Shaping a nanobody to an ASCH domain surface

A site that mixes aromatic rings and aliphatic side chains with charged groups poses a double problem: a binder has to cover the greasy parts while leaving the polar ones with either water or a new partner. The target here, an ASCH domain-containing protein from a viral metagenome, presented such a site to a nanobody.

Target sequence: MSIYEKNLSEPWFSLMHCGIKKVEGRLNKGDFANMNIGDFIIFTNNELGFERKLKIRIKHISYYDNFEIYLEKETLDRCLPTLYNIEDGLKVYYKFYSKSDELEYKIKAFTFAV

Starting nanobody: QVQLQESGGGLVMTGGSLRLSCAVSGRISSSYIMAWFRQAPGKEREFVSGMLLFGDTIYSADSVKDRFTISRDKTKNTVYLQMNSLKPEDTAVYYCAALLPAADSNPYNPKDYDYWGQGTQVTVSS

The predicted pose of the binder on its target:
Amino acid sequence: MSIYEKNLSEPWFSLMHCGIKKVEGRLNKGDFANMNIGDFIIFTNNELGFERKLKIRIKHISYYDNFEIYLEKETLDRCLPTLYNIEDGLKVYYKFYSKSDELEYKIKAFTFAV
Amino acid sequence: QVQLQESGGGLVMTGGSLRLSCAVSGRISSSYIMAWFRQAPGKEREFVSGMLLFGDTIYSADSVKDRFTISRDKTKNTVYLQMNSLKPEDTAVYYCAALLPAADSNPYNPKDYDYWGQGTQVTVSS
Repeated sequence: MSIYEKNLSEPWFSLMHCGIKKVEGRLNKGDFANMNIGDFIIFTNNELGFERKLKIRIKHISYYDNFEIYLEKETLDRCLPTLYNIEDGLKVYYKFYSKSDELEYKIKAFTFAV
Repeated sequence: QVQLQESGGGLVMTGGSLRLSCAVSGRISSSYIMAWFRQAPGKEREFVSGMLLFGDTIYSADSVKDRFTISRDKTKNTVYLQMNSLKPEDTAVYYCAALLPAADSNPYNPKDYDYWGQGTQVTVSS
């Protein structure tokens, strides 16, 4: 059992905290590649002038070849609640991840227990 | 797909007030942050105030949080910046910006913003 610490921006932090966002998807590299079912992630958000933390337990892990398949299979509502379409959802990921890294590492999807 | 157009800038005396408007073309989901930045001559573009549309959460720079108020009119698809008690150091070009946040986005950093208006000049004279 391991504990990992990661930042999570709004609105995703609040949506996860209230139980609406149920799945987090990342490239299968670095710390994320090492995470297993039963591990914990502590998400931290400092945007509002004070520190907020949310401890979650990894309940389930799924793998996808790319973010489009990930969003289709896990659904936009569970991954990025409030967005209207997959195209906008892909913009969220491709701001910071390249297509070449996506091809190399692929997607690891984490479903959380509250 | 999102276009932003600022208006309401102008010349105002110290202690005066202005209300800037940002008209938004297209539909923005509640996941967006709308923000105002400003840039004085010879300086870097700096964060002024922002709003996460999910729940209308407000972000403000310390230097302006008692004097400037961000708001929106959902029916007109418009974001406002009410600027009160204006000072000469508030003189700048004011920009409206929109951000669709990722996991690591920083709403205070202009480099993270996706869409920008062309700016409106605010000049505060003594």

The structures and all effects on binding came from prediction, so they are plausible estimates and were never measured. Residues are numbered sequentially along each chain, without an antibody numbering scheme. Each round mutated the reference, meaning the best design so far, and only mutations that came out ahead were carried forward.

Round 1 made Ala103Leu in the binder's CDR3 loop, where alanine had hydrogen-bonded through its backbone to target Ser9. The mutant scored above the start and became the reference. Leucine kept those bonds and reached target Arg26, Tyr93 and Phe96, probably filling a partly aromatic hollow that a methyl group had left empty.

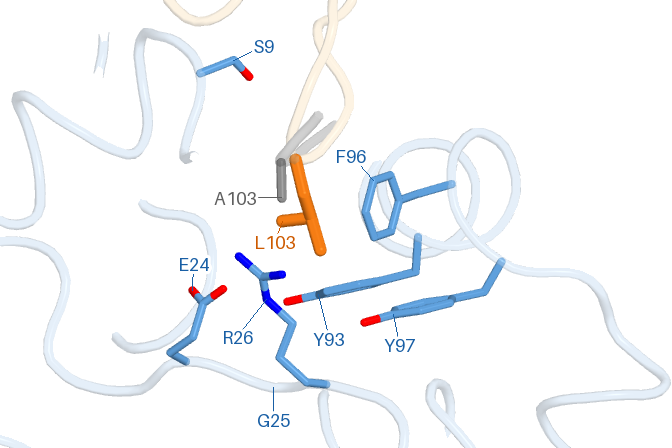
Ala103Leu, with the old side chain gray, the new one orange, and target residues including Ser9, Arg26, Tyr93 and Phe96 blue. Dashes in these pictures mark polar contacts in a single prediction; the text follows the consensus of the predictions, so the two can differ.

Round 2 tried Arg27Lys/Ser29Tyr in CDR1. Both original residues lay against target Tyr84, and the serine also met Leu83. The pair came out far behind in the prediction. The binder could not be placed reliably, leaving no contacts to show which mutation was responsible.

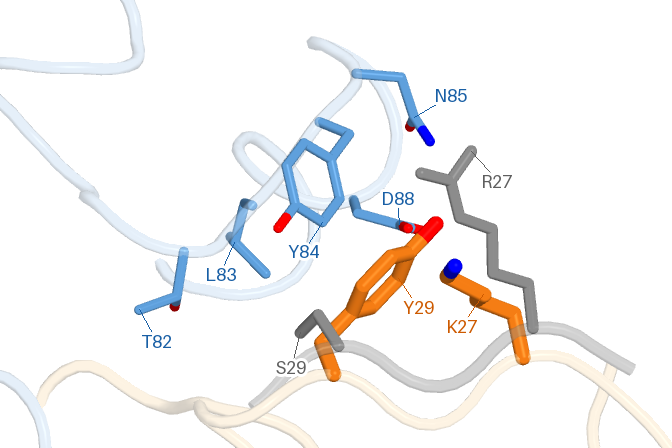
Arg27Lys/Ser29Tyr beside target Leu83, Tyr84 and Asn85.

In round 3, Thr57Ile changed a CDR2 residue resting on target Leu48. It scored about level with the reference and was set aside. Isoleucine touched the same leucine, so its extra hydrophobic surface apparently added little.

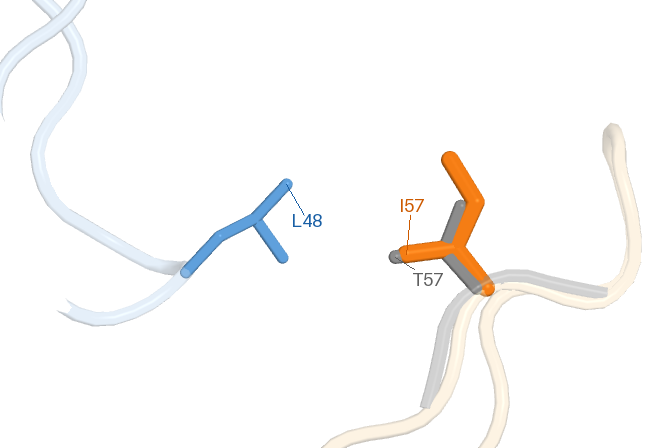
Thr57Ile with target Leu48.

Round 4 introduced Ala102Gly. The alanine touched target Lys95 and made a backbone hydrogen bond to Trp12. Glycine came out ahead and joined Leu103 in the reference. It kept the Trp12 bond and gave up the Lys95 contact. No new contact explained the gain, but a smaller, more flexible residue may have let the loop settle more comfortably.

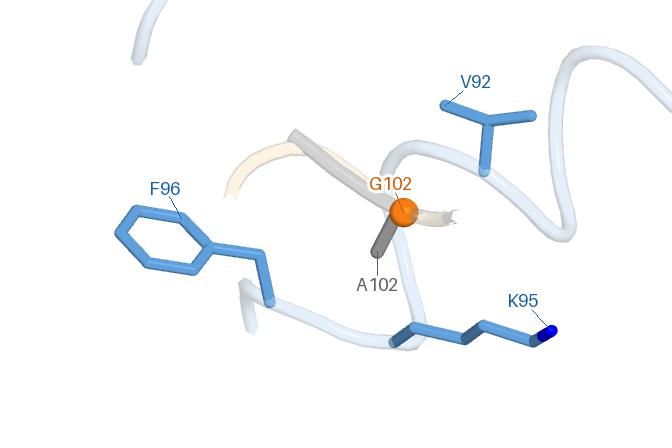
Ala102Gly near target Val92, Lys95 and Phe96.

Round 5, Ser31Lys, replaced a CDR1 serine that sat against target Trp12 and hydrogen-bonded to Thr82. It scored far below the reference, and no dependable binding arrangement emerged. A long, charged side chain probably could not fit where the small hydroxyl had.

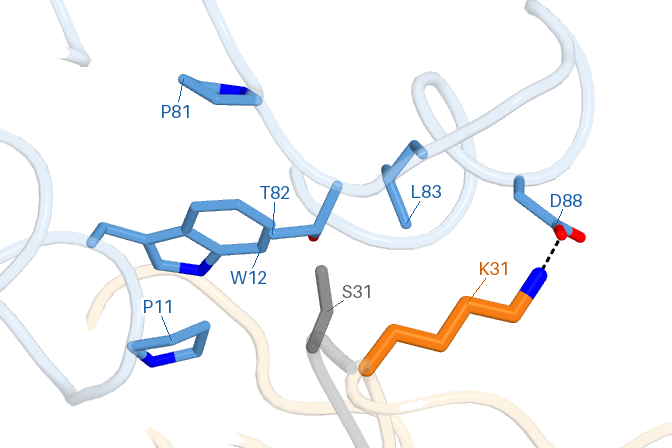
Ser31Lys among target Trp12, Thr82 and Leu83.

Round 6 combined Ser29Tyr/Leu103Gln. The serine contacted target Leu83 and Tyr84, and the leucine Arg26, Tyr93 and Phe96. The design fell far behind. Tyr29 added hydrogen bonds to target Asn85 and Asp88, while Gln103 bonded to target Glu24 and the Gly25 backbone but lost Phe96. New hydrogen bonds may not have repaid the cost of taking polar groups out of water, though the two mutations' effects could not be separated.

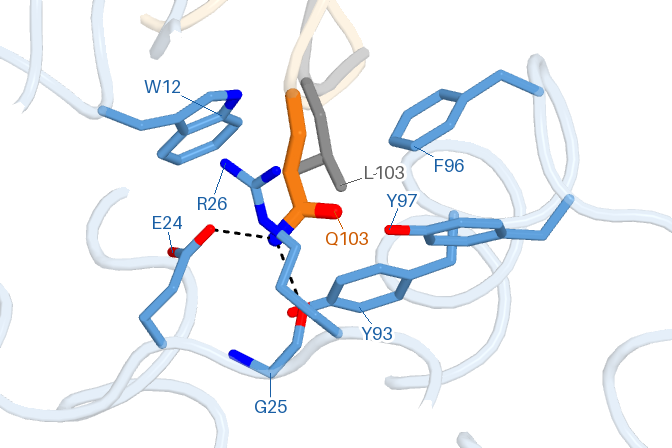
Leu103Gln with target Glu24, Gly25, Arg26, Tyr93 and Phe96.

Round 7 made Tyr59Gly in CDR2, where the tyrosine hydrogen-bonded to target Glu47 and covered both Glu47 and Leu48. The mutant scored far below the reference. Glycine made no lasting contact, and binder Thr57 lost its hold on Leu48, suggesting that the ring had secured this whole edge of the interface.

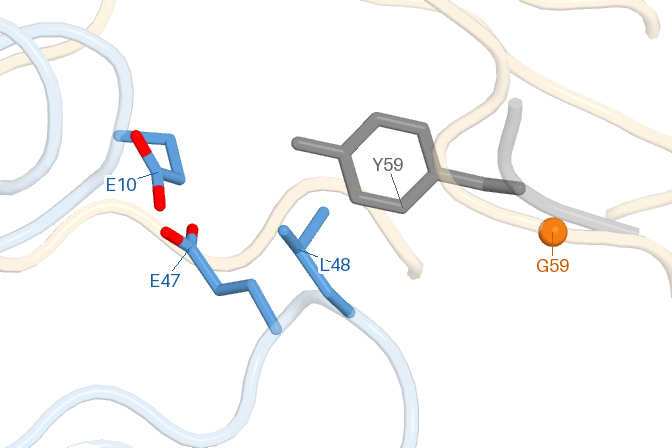
Tyr59Gly opposite target Glu10, Glu47 and Leu48.

In round 8, Tyr32Arg altered a CDR1 residue that only grazed target Asp88. It came out far behind, with no trustworthy placement of the binder. So slight a contact did not explain the loss; the tyrosine may have supported the binder's own loops.

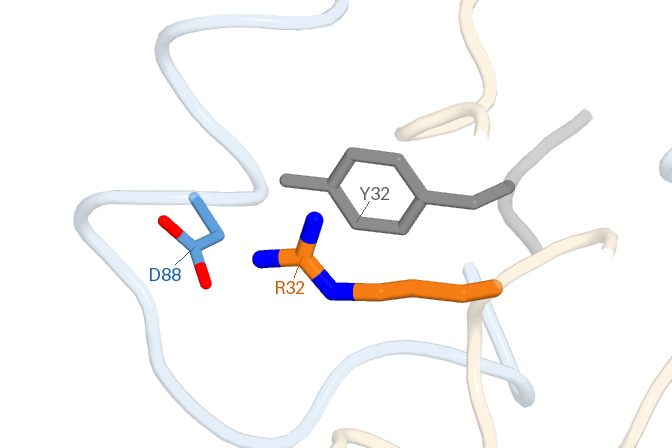
Tyr32Arg near target Asp88.

Round 9 tested Pro107Arg/Asp112Gln in CDR3. The proline leaned on target Glu47, and the aspartate just brushed Lys95. The pair scored below the reference. Gln112 stayed marginal, while Arg107 formed a salt bridge with Glu47 and bonded to its backbone. Binder Tyr59 and Tyr108, however, lost their hydrogen bonds to that glutamate, so the arginine may have displaced better partners.

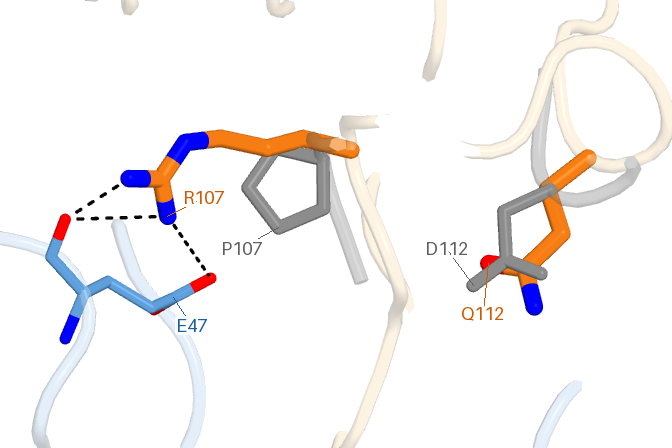
Pro107Arg/Asp112Gln, drawn with target Glu47.

Round 10 paired Thr57Ile/Asp112Glu, at positions touching target Leu48 and, faintly, Lys95. The design came out ahead, and both mutations entered the reference. Their own contacts were unchanged, but the backbone of binder Gly102 gained a hydrogen bond to target Ser9 as binder Asp104 and Ser105 lost theirs. A small shift of CDR3 may have helped. Thr57Ile had been neutral in an earlier background, but Asp112Glu was never tested alone, so the credit remained with the pair.

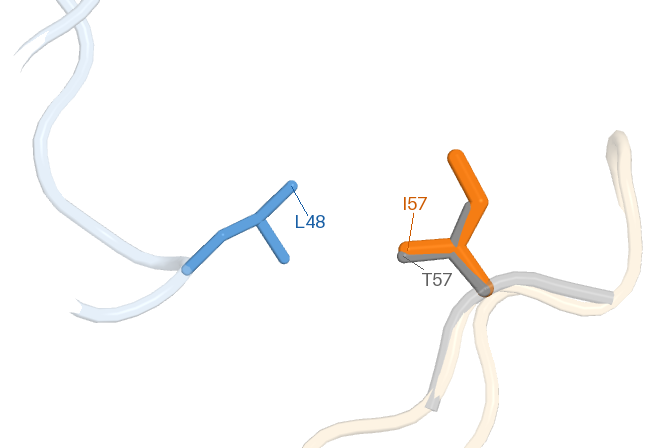
Thr57Ile alongside target Leu48.

Round 11 made Arg27Leu/Ile57Thr, where the arginine lay on target Tyr84 and the isoleucine on Leu48. The result was roughly a tie, and the reference stood. Both replacements kept the same partners, which suggested some tolerance at these positions.

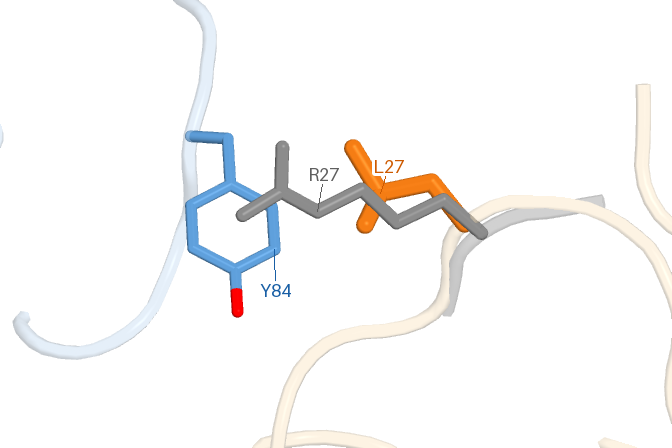
Arg27Leu beside target Tyr84.

Round 12, Leu52Pro, changed a CDR2 leucine nestled against target Glu10 and Pro11. It scored far below the reference. Proline kept no consistent contact with the target, and binder Tyr108 stopped resting on target Glu47. Lost packing was a likely cause, perhaps compounded by proline's constraint on the backbone.

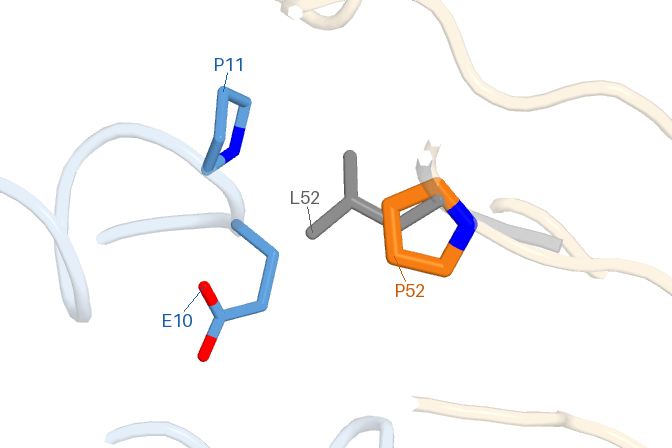
Leu52Pro with target Glu10 and Pro11.

In round 13, Leu99Trp enlarged a CDR3 residue that scarcely reached target Lys95. The prediction put it far behind. Tryptophan engaged the target no further, while neighbouring contacts rearranged and binder Gly102 lost its bond to target Ser9. The bulky ring may have pushed the loop out of position.

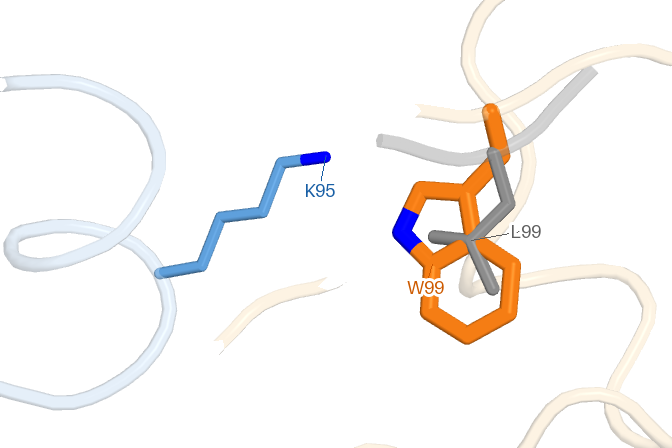
Leu99Trp near target Lys95.

Round 14 tried Gly102Phe, at the glycine whose backbone bonded to target Ser9 and Trp12. The mutant scored far below the reference. Its ring contacted target Val92, Lys95 and Phe96, but the Trp12 bond disappeared. With glycine ahead of both alanine and phenylalanine, close backbone approach seemed to matter more here than side-chain packing.

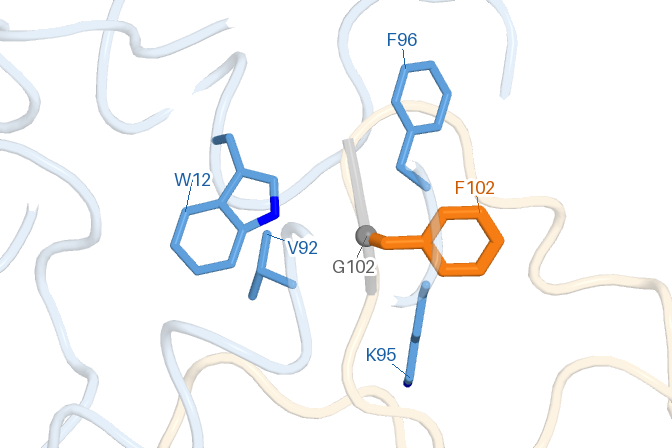
Gly102Phe among target Trp12, Val92, Lys95 and Phe96.

Round 15 combined Ser31Ile/Phe54Leu. The serine engaged target Trp12 and Thr82, and the CDR2 phenylalanine covered Ser14 and Leu15. The pair came out far behind, and the predicted complex was too uncertain to read. Losing the hydroxyl, losing the ring, or both could have been responsible.

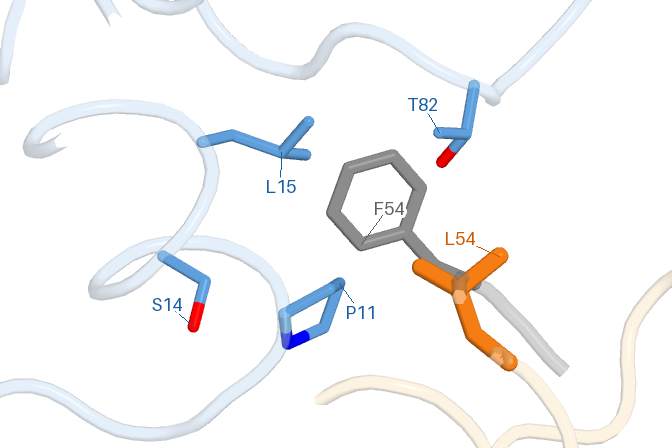
Phe54Leu with target Pro11, Ser14 and Leu15.

Round 16 made Leu100Glu. This CDR3 leucine lay against target Asp88 and Val92, with its backbone bonded to Lys95. Glutamate scored far below the reference. The binder adopted a different pose, in which Glu100 formed a salt bridge with target Lys29. A carboxylate was probably unwelcome between an acid and a hydrophobic side chain at the original site.

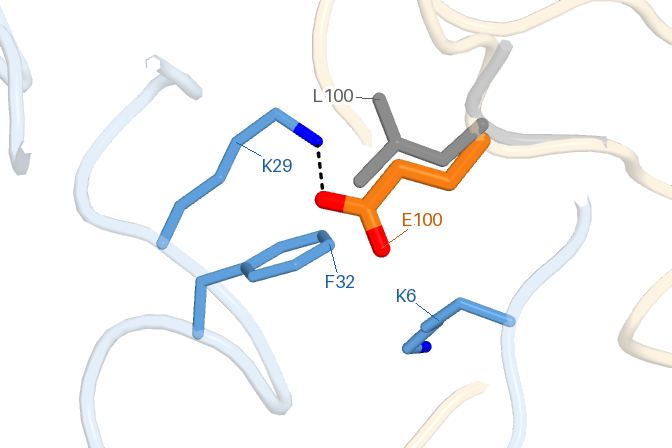
Leu100Glu, with the old binder laid onto the new pose, near target Lys6, Lys29 and Phe32.

Round 17 tested Leu52Trp/Leu100Gln, replacing one leucine on target Glu10 and Pro11 and another on Asp88 and Val92. The design fell far behind. Trp52 kept Glu10 but traded Pro11 for Glu47 and Leu48, and binder Tyr59 lost its contacts with Glu47. Gln100 retained only the backbone bond to target Lys95. Crowding at one position and lost hydrophobic packing at the other may both have contributed.

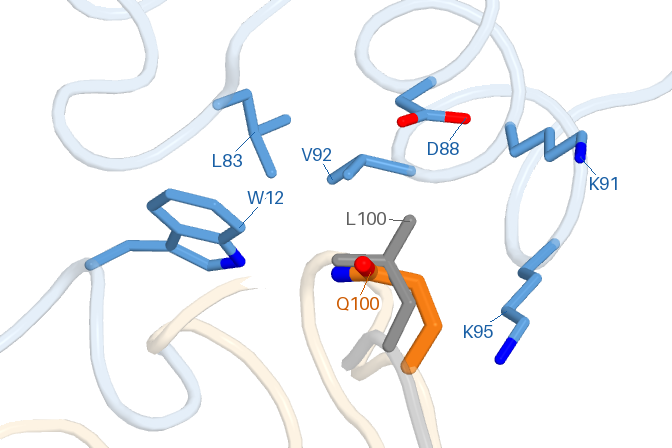
Leu100Gln among target Asp88, Lys91, Val92 and Lys95.

The best design was the reference from round 10, Thr57Ile/Ala102Gly/Ala103Leu/Asp112Glu. It scored far above the start, and its interface was predicted with confidence.

Final nanobody: QVQLQESGGGLVMTGGSLRLSCAVSGRISSSYIMAWFRQAPGKEREFVSGMLLFGDIIYSADSVKDRFTISRDKTKNTVYLQMNSLKPEDTAVYYCAALLPGLDSNPYNPKEYDYWGQGTQVTVSS

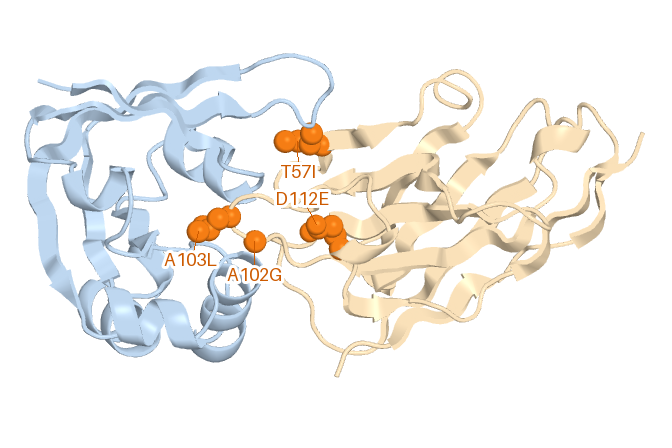
The final complex, with the target pale blue, the binder pale orange and the side chains that differ from the start as orange spheres.

Against this target, the predictions favored a CDR3 that laid its backbone against target Ser9 and Trp12, with glycine at binder position 102 and leucines at 100 and 103 covering target Val92, Tyr93 and Phe96. Around that centre, they favored keeping the binder's small, polar Ser31 at target Thr82, its aliphatic Leu52 on Glu10 and Pro11, and its aromatic, hydrogen-bonding Tyr59 on Glu47 and Leu48. Binder positions 27, 57 and 112 allowed some variation. The changes to avoid were bulk at 99 or 102, charge at 31, 32 or 100, proline at 52 and loss of the ring at 59. Added hydrogen bonds or salt bridges did not improve predicted binding when established packing was lost along the way.